# Mutations in a nanobody against an archaeal CRM domain-containing protein

Target, a CRM domain-containing protein from Archaea (possibly one domain of it): MTEREAKKELLRRAKDIDATVRVGKDGVTESLNNEIVEQLKKKRLIKVKVLNNSDSDTKDVAEQITTATGSVAVDVRGGVILLADKRTWDSMCQKKFD

Starting nanobody, numbered sequentially along the chain: EVQLVESGGGLVQPGGSLTLSCAASGSSSSFDTFAWYRQAPGKKRELVAGILRSGRTFYMDSVKGRFTISRDNAKNSVYLQMNSLRAEDTAVYYCAAERTSSSVPFGYFDYWGQGTLVTVSS

Co-folded model of the target and the binder:
């Protein structure tokens, strides 16, 4: 499916997902990134809540996380980052010419 | 077509210093994130340092205080100053760049360099 379709599908799946990771005052640490990697291995799709955020701070946090973990930020809004496992995202987006 | 070209790798003694450079050629495009990754033989590629468009930097723990990432947006270039080098820093270092995006999804580096070898001989 297309990236737009894959994003729409993952947003649909995310409706009932609660945030399982929180980014607090210490920001993005190596231990936080390791936790994200472990959760994505198991869950493939997670929400990360950024505390004390502005929209620009949340995007910066998302960029840092995706850069360190190799995950995909599918959606960034309201202090919440929707992260997908990269293999799951790539698999959904394959065969663009079906 | 954008190409990332790394330079500055080489052989250095433990405790020495190197500066890696990476320039994006063939485009006046702007970039959100630059990053340096490294890969030692038989190991997975790992993030070394990143720098956001805002200028915020972040580092893997083992290089904090020794390495400094910087960028020159006018030149679409990113740099890695490596000080107090250790044998475990030996790896091929890759520059990566994420093209500016106004929307999600993101987390892709659109461009990767070919790599530059850093050898720290003990």
């Amino acid at each position: 499916m297309t990236e737009r379709e894959a994003k729409k599908e993952l947003l649909r799946r995310a409706k009932d997902i609660d945030a399982t990771v929180r980014v607090g005052k210490d920001g993005v640490t190596e231990s936080l990134n390791n936790e994200i990697v472990e959760q994505l291995k198991k869950k493939r799709l997670i929400k990360v809540k950024v505390l004390n955020n502005s929209d620009s701070d949340t995007k910066d946090v998302a960029e840092q996380i995706t850069t360190a973990t190799g995950s995909v930020a599918v959606d960034v809004r309201g202090g919440v980052i929707l992260l997908a496992d990269k293999r799951t995202w790539d698999s959904m987006c394959q065969k663009k010419f079906d | 077509e954008v190409q990332l070209v790394e330079s500055g790798g080489g052989l250095v003694q433990p405790g020495g210093s190197l500066t890696l450079s990476c320039a994006a050629s063939g485009s006046s495009s702007s970039f959100d994130t630059f990053a340096w990754y490294r890969q030692a033989p038989g190991k997975k590629r790992e993030l070394v340092a990143g720098i956001l468009r805002s200028g915020r930097t972040f580092y893997m723990d083992s290089v904090k205080g020794r390495f400094t990432i910087s960028r020159d947006n006018a030149k679409n270039s990113v740099y890695l100053q490596m000080n107090s080098l250790r044998a475990e820093d030996t790896a091929v270092y890759y520059c990566a760049a994420e093209r500016t995006s106004s929307s999600v999804p993101f987390g892709y580096f659109d461009y990767w360099g070919q790599g530059t070898l850093v050898t720290v001989s003990s």

All structures were predicted, and the binding outcomes were computed from their interfaces rather than measured.

Round 1. After L52F+R56Q+Y108R+F109N, the binder was predicted to bind far more loosely than the starting sequence, which remained the working design. In CDR2, L52 had rested against target D60 and E63, and R56 had formed a salt bridge with target D57. In CDR3, Y108 and F109 had covered target V72 and T67, respectively. The variant could not be placed reliably, so its contacts were unknown. Trading aromatic rings for charged or polar groups may have cost packing.

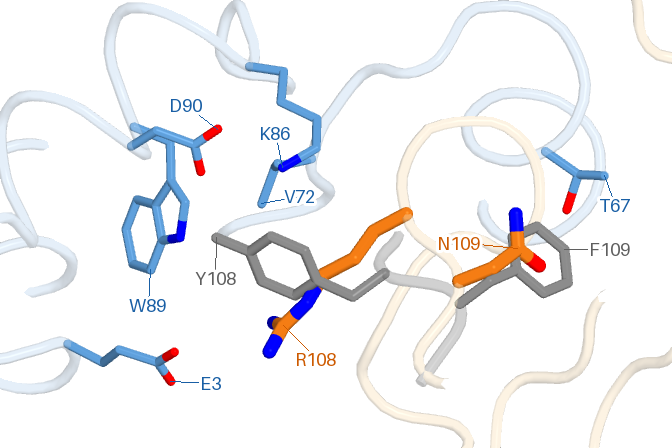
Y108R+F109N overlaid on the earlier pose near target T67, V72 and K86, with old side chains gray, new ones orange and target residues blue. Each close-up shows one of several predicted models, with close polar atoms joined by dashes; the text follows the consensus of the predictions, so the two can differ.

Round 2. The predicted result of S101P+G107D was a large setback. In CDR3, S101 had only grazed target K59, and G107 target T66 and S71, so little direct contact was at stake. No dependable binding position emerged. Proline restricts the backbone, whereas glycine permits turns that other residues resist, so either mutation may have distorted the loop.

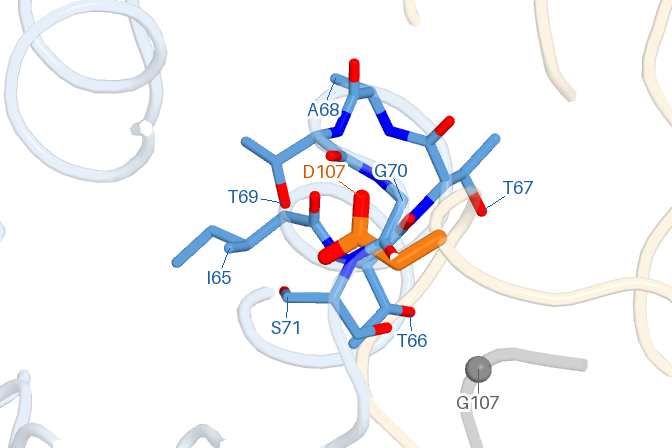
G107D overlaid on the earlier pose beside target T66, T67 and S71.

Round 3. The F58Y+P105M+F106L+F109Q variant was expected to bind the target far worse. Binder F106 had nestled among target K59, A62, E63, A73 and V76, with a backbone hydrogen bond to A73 in a strand. Binder P105 had lain against target W89, binder F58 against target Q64 and T67, and binder F109 also against T67. The new complex was too uncertain to interpret, although disturbing so much hydrophobic packing at once was a plausible cause.

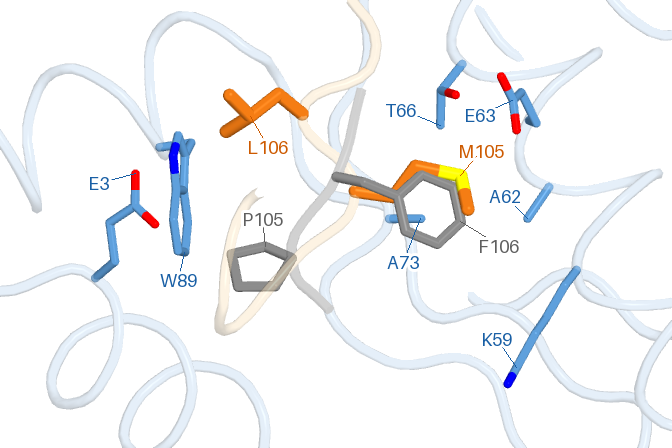
P105M+F106L with target K59, A62, E63, A73 and W89.

Round 4. After E98N+Y108S, modelled binding was much looser. Binder E98 had sat close to the similarly charged target E63, and binder Y108 had covered target V72. Asparagine should have eased that repulsion, while serine was probably too small to replace the ring. Without a credible arrangement for the variant, neither effect could be confirmed.

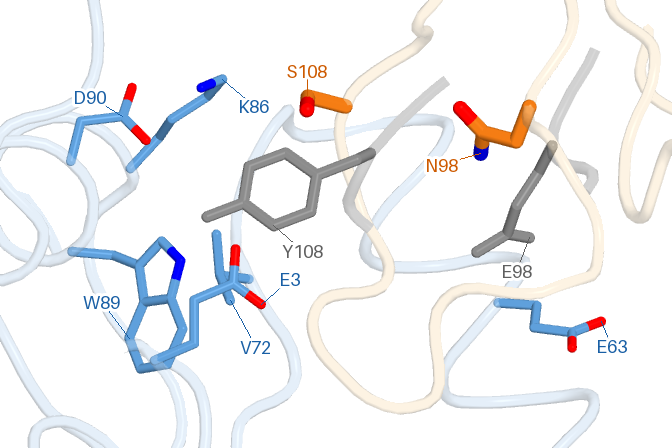
E98N+Y108S with target E63, V72, K86 and W89.

Round 5. T33S+E98H amounted to a large predicted setback. Binder T33 had hydrogen-bonded to target E63, which serine hardly reached. Binder H98 removed the negative charge near E63 but found no lasting partner. Elsewhere, binder Y108 gained a hydrogen bond to target D90, while binder D61 lost its backbone bond to target E30 and binder F109 left target T67. These losses apparently outweighed any relief of repulsion.

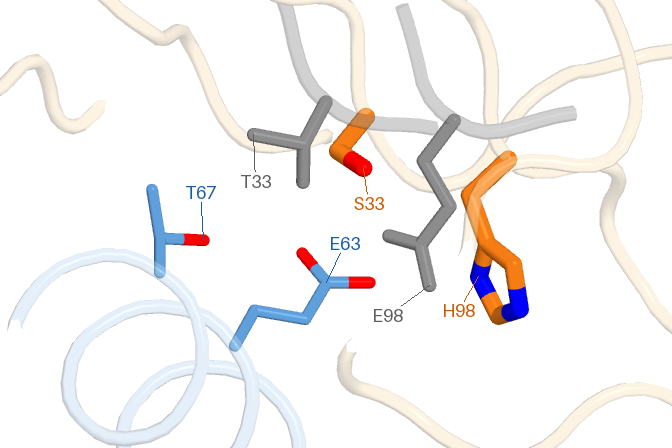
T33S+E98H beside target E63 and T67.

Round 6. The R56S+S101R+V104Y+F106Y variant was predicted to bind the target better and became the working design. Binder Y106 kept the backbone bond to target A73, but its packing narrowed to target K59. Binder S56, R101 and Y104 made no persistent contacts, so the salt bridge to target D57 disappeared, as did the former valine's packing against target K7, V74, D75 and V76. Binder D32 also lost its salt bridge to target K59. The contacts did not explain the gain, and no single mutation could be credited.

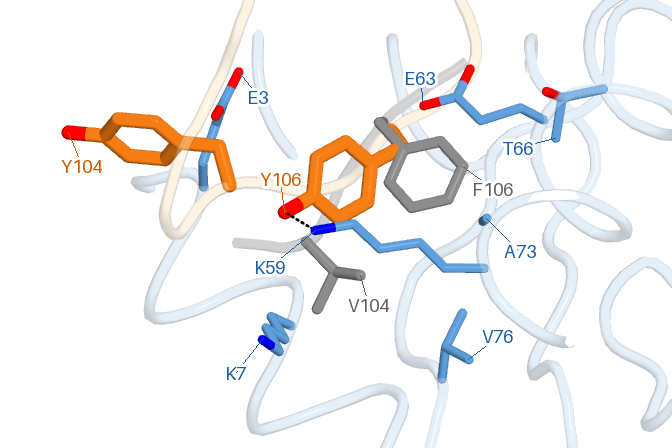
V104Y+F106Y with target K7, K59, A73 and V76.

Round 7. After T33V+E98R+R101S+Y104V, the binder was expected to bind more loosely than the new working design. Binder R98 turned repulsion from target E63 into a salt bridge, but binder V33, lacking threonine's hydroxyl, could only lean against E63. The reversions at binder positions 101 and 104 left both without regular partners. Binder P105 and Y106 gained packing, while binder Y108 lost a hydrogen bond to target E3. The lost hydrogen bonds or the reversions may have been responsible.

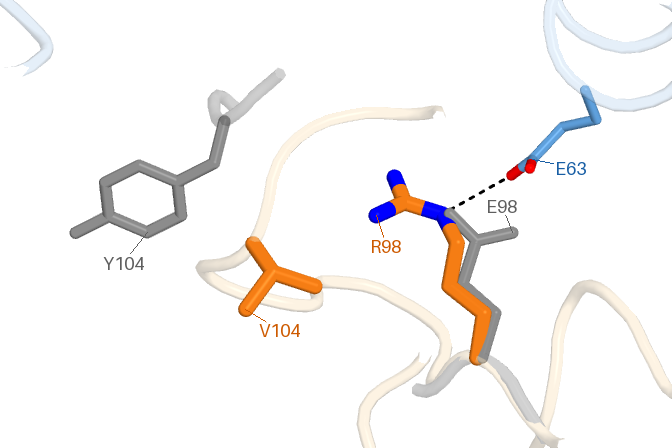
E98R+Y104V near target E63, with the old binder overlaid on the new pose.

Round 8. The computed outcome for E98R+S103D+Y106A+Y108A was a setback. Binder R98 again paired with target E63, and binder position 103 remained unengaged. Binder A106 retained the bond to target A73, which required only backbone atoms, but gave up packing against target K59. Binder A108 merely brushed target K86, where tyrosine had covered target V72 and bonded to target E3. Removing the rings probably cost more than the salt bridge returned.

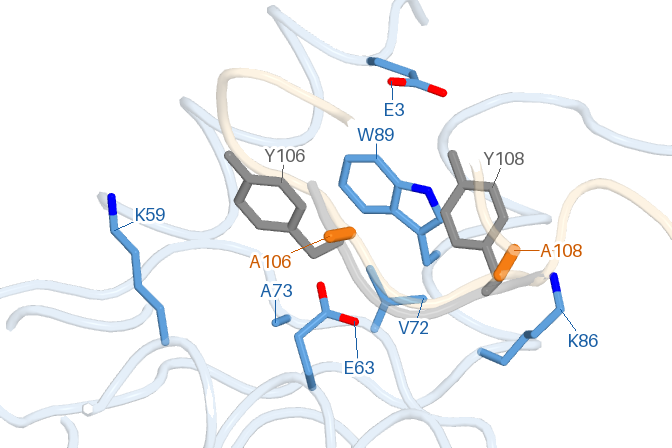
Y106A+Y108A with target E3, K59, V72, A73 and K86.

Round 9. The R53K+F109M variant bound the target better in the prediction and was carried forward as the working design. Binder position 53 had no consistent contact before or after. Binder M109 lay against target T67, as phenylalanine had, and binder G107 gained a backbone hydrogen bond to target T66. Flexible methionine may have let CDR3 settle against this helix, although its effect was not separated from that of R53K.

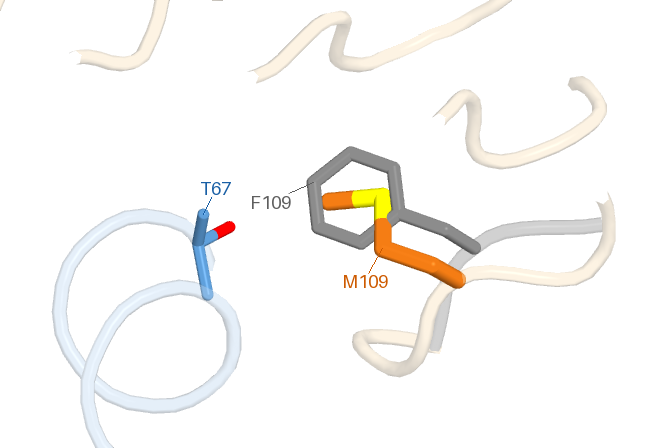
F109M beside target T67.

Round 10. After S102D+S103G, the binder was predicted to bind about as before, and the mutations were not kept. Neither CDR3 position engaged the target consistently in either design. Their lack of partners probably explained why an added charge and a removed side chain were tolerated together.

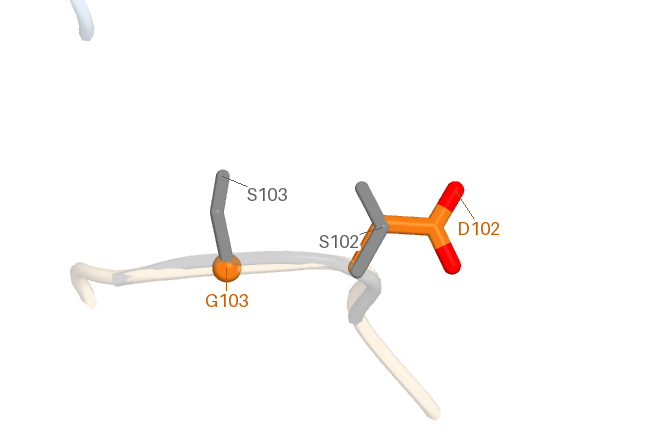
S102D+S103G, with no target residue near enough to be drawn.

Round 11. L52T+Y104I+P105L+Y108H brought a large setback in modelled binding. The binder shifted. Its I104 took over target V74 and W89 from position 105, while its L105 moved against target K59, A62, E63 and A73 and formed a backbone bond to A73. Binder T52 gained a hydrogen bond to target D60, but binder H108 lost tyrosine's packing against target V72 and K86 and its bond to target K95. Framework bonds from Y37 to target T67 and from D61 to target E30 also vanished, suggesting that the loop's new alignment came at the expense of the wider interface.

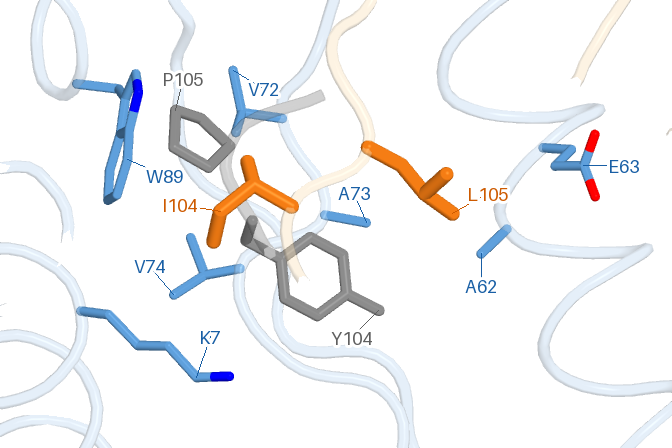
Y104I+P105L near target A62, A73, V74 and W89, with the old binder overlaid on the new pose.

Round 12. The P105Q+Y106I variant was computed to bind the target worse. Binder Q105 still met target W89 but lost proline's contact with target V74. Binder I106 preserved the packing against target K59 and E63 and the backbone bond to A73, and also packed against A73. Polar glutamine was plausibly a poor match for the hydrophobic V74 and W89 patch, though the loss of tyrosine could also have mattered.

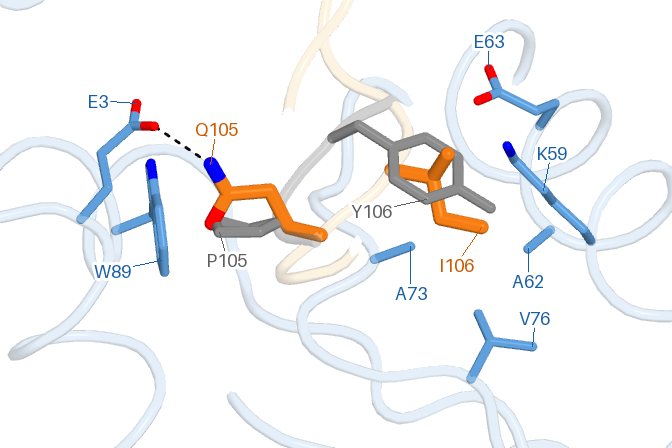
P105Q+Y106I with target K59, E63, A73 and W89.

Round 13. After S102D+P105I, predicted binding was looser. Binder I105 only skimmed target V72, A73 and V74, where proline had fitted against target V74 and W89. Binder Y106 lost its packing against target E63, and binder G107 its bond to target T66. Because binder D102 remained unengaged and had been tolerated in round 10, replacing the proline was the likelier cause, perhaps because its rigid ring had positioned the neighbouring residues.

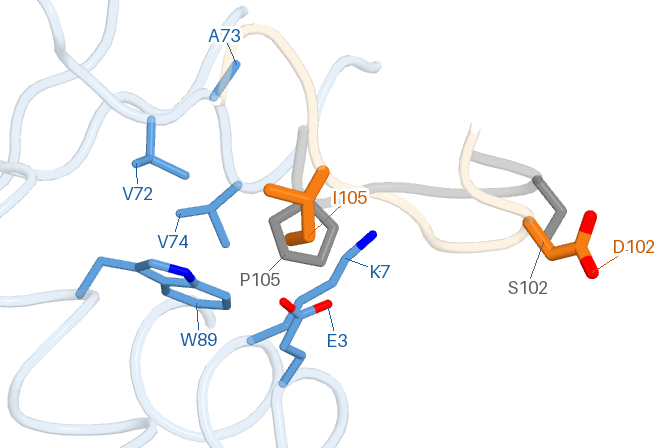
S102D+P105I with target V72, A73, V74 and W89.

Round 14. In the prediction, E98R+Y108H was a neutral change, and it was not adopted. Binder R98 replaced repulsion with a salt bridge to target E63 and hydrogen-bonded to target T66 and T67. Binder H108 kept only a glancing contact with target K86, losing target V72 and K95. Contacts from binder Y106, G107 and M109 to target K59, T66 and T67, respectively, were also lost. Gains and losses appeared to cancel.

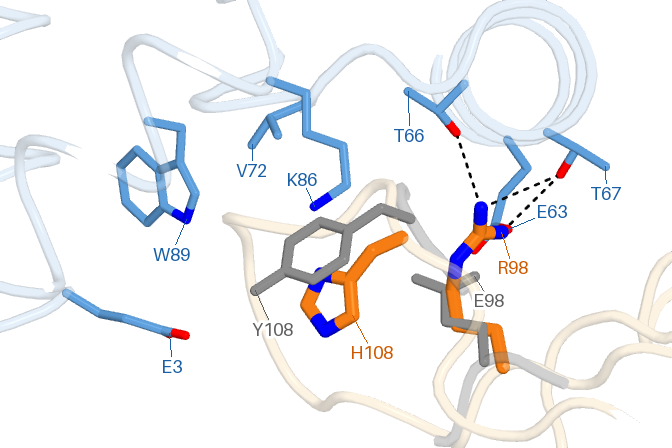
E98R+Y108H with target E63, T66, T67, V72 and K86.

Round 15. The D32G+L52A+F58I+Y106R variant was predicted to bind the target far worse. Binder G32 removed a negative charge near target E63, and binder R106 formed a salt bridge with E63 while keeping the backbone bond to target A73. Binder A52 touched target E63 instead of D60, and binder I58 added target A68 to Q64 and T67. However, tyrosine's packing against target K59 and E63 was gone, along with the bond from binder G107 to target T66. Better charge matching seemingly could not compensate, although the contacts did not fully explain so large a decline.

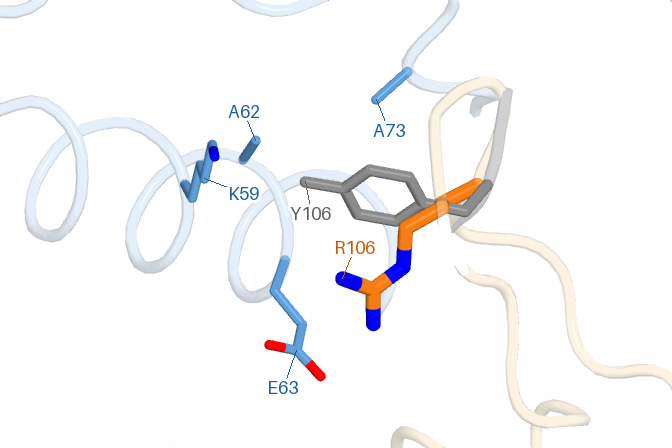
Y106R among target K59, A62, E63 and A73.

Round 16. After S56K+P105I+Y106H+Y108E, the binder was expected to hold the target more loosely. Binder K56 formed a salt bridge with target D60, which serine had scarcely reached. Binder I105 took over the site beside target K59, E63 and A73, leaving binder H106 with only faint contacts. Binder E108 still lay against target K86 but brought its negative charge near target D90. That repulsion, the displaced loop and lost contacts with target T66 and T67 probably outweighed the new ion pair.

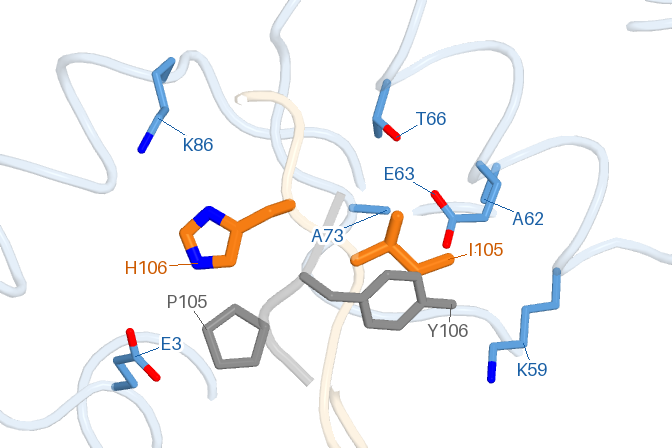
P105I+Y106H near target K59, E63, T66 and A73, with the old binder overlaid on the new pose.

Round 17. The modelled result of Y104D+G107A was a large setback. Binder Y104 had only brushed target K7, whereas the backbone of binder G107 had bonded to target T66. No trustworthy complex was obtained. As in round 2, the loop may have needed glycine's small size or backbone freedom, but the new aspartate could also have contributed.

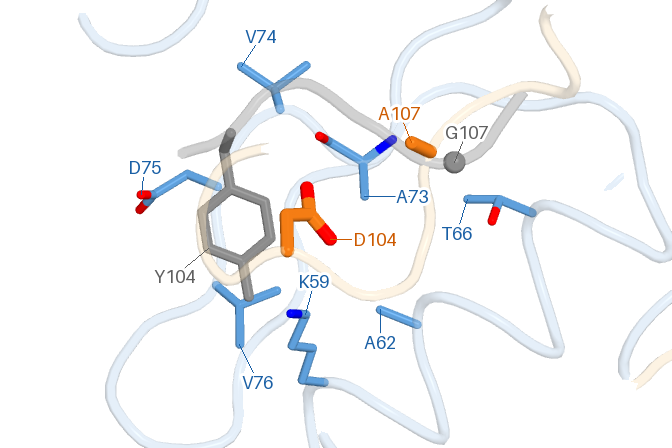
Y104D+G107A overlaid on the earlier pose near target T66, A73, V74 and D75.

Round 18. The L52T+E98I+Y104V+P105L variant bound the target worse in the model. The binder shifted much as in round 11, its V104 covering target V72, V74 and W89 and its L105 bonding to the backbone of target A73. Binder T52 added a hydrogen bond to target D60, and binder I98 removed a repulsion from target E63 while contributing little contact. Binder Y37 lost its bond to target T67, and binder Y106 left target K59. New hydrogen bonds again seemed unable to offset the displacement.

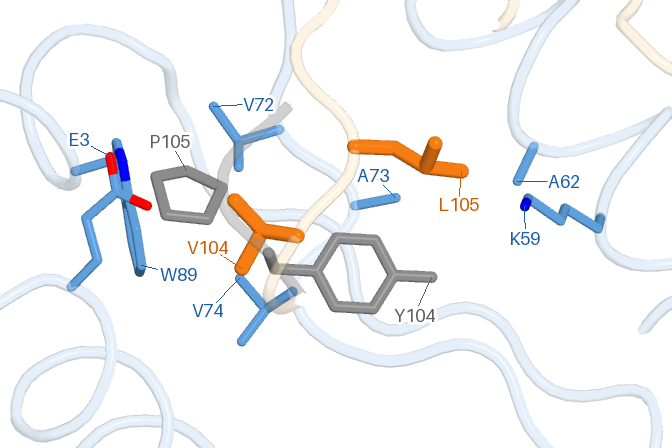
Y104V+P105L near target V72, A73, V74 and W89, with the old binder overlaid on the new pose.

Round 19. After L52H+S54I+Y104D+G107Y, the binder was predicted to bind far more loosely. Binder L52 had rested against target D60, and binder S54 had hydrogen-bonded to it, which an isoleucine side chain cannot do. Binder Y104 had been marginal, while binder G107 had bonded to target T66. The variant's placement was unresolved. Bulky tyrosine may have crowded the glycine site, but as in round 17, this could not be separated from Y104D.

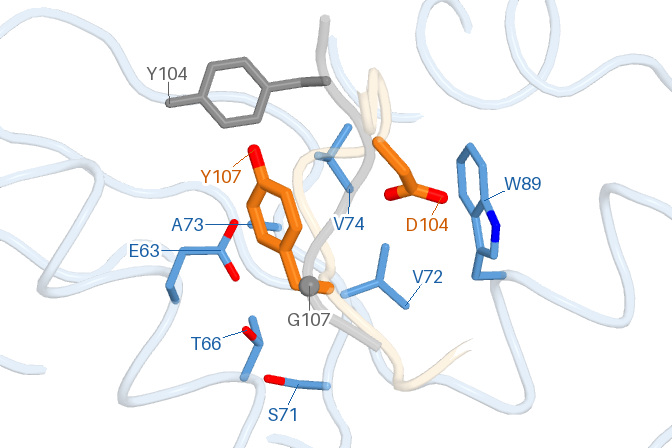
Y104D+G107Y overlaid on the earlier pose near target T66, S71, V72 and A73.

The best design overall came from round 9 and carried R53K+R56S+S101R+V104Y+F106Y+F109M. It was predicted to bind better than the starting nanobody, with moderate confidence in its interface.

Final sequence: EVQLVESGGGLVQPGGSLTLSCAASGSSSSFDTFAWYRQAPGKKRELVAGILKSGSTFYMDSVKGRFTISRDNAKNSVYLQMNSLRAEDTAVYYCAAERTRSSYPYGYMDYWGQGTLVTVSS

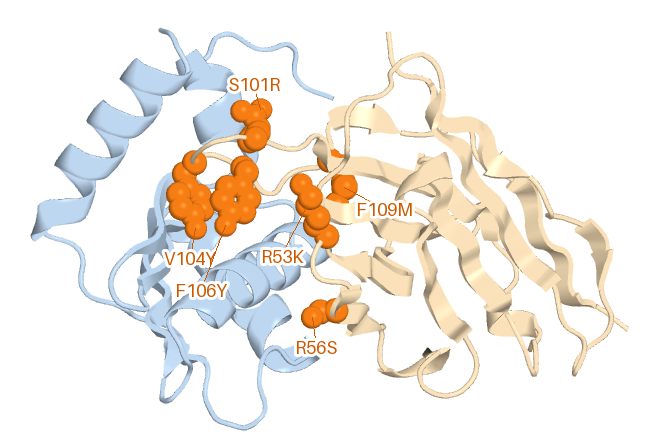
The whole final complex, with the target pale blue, the binder pale orange and side chains that differ from the start as orange spheres.

The predictions favoured a binder whose CDR3 spanned the target helix around K59 to T67 and the strand at V72 to V74. The preferred loop had proline at 105 against target V74 and W89, an aromatic residue at 106 against target K59 and E63 with its backbone bonded to A73, and glycine at 107 beside target T66. Tyrosine at 108 covered target V72 and K86 and bonded to K95, and methionine at 109 met target T67. In the final model, binder R101 also formed a salt bridge with target E3.

Outside CDR3, the favoured design used the hydroxyl-bearing T33, Y37 and S54 to hydrogen-bond to target E63, T67 and D60, respectively. Its hydrophobic L47, L52 and F58 lay along the same target helix, and the backbone of its D61 bonded to target E30. Binder positions 102 and 103 appeared tolerant.

The predictions disfavoured every variant that replaced binder P105, G107, L52 or T33, or put anything but phenylalanine or tyrosine at 106, although each of these mutations came with others. Added salt bridges to target E63 or D60 never accompanied a net gain. Overall, the models favoured preserving the shape, packing and backbone hydrogen bonds of CDR3 over improving charge pairing at their expense.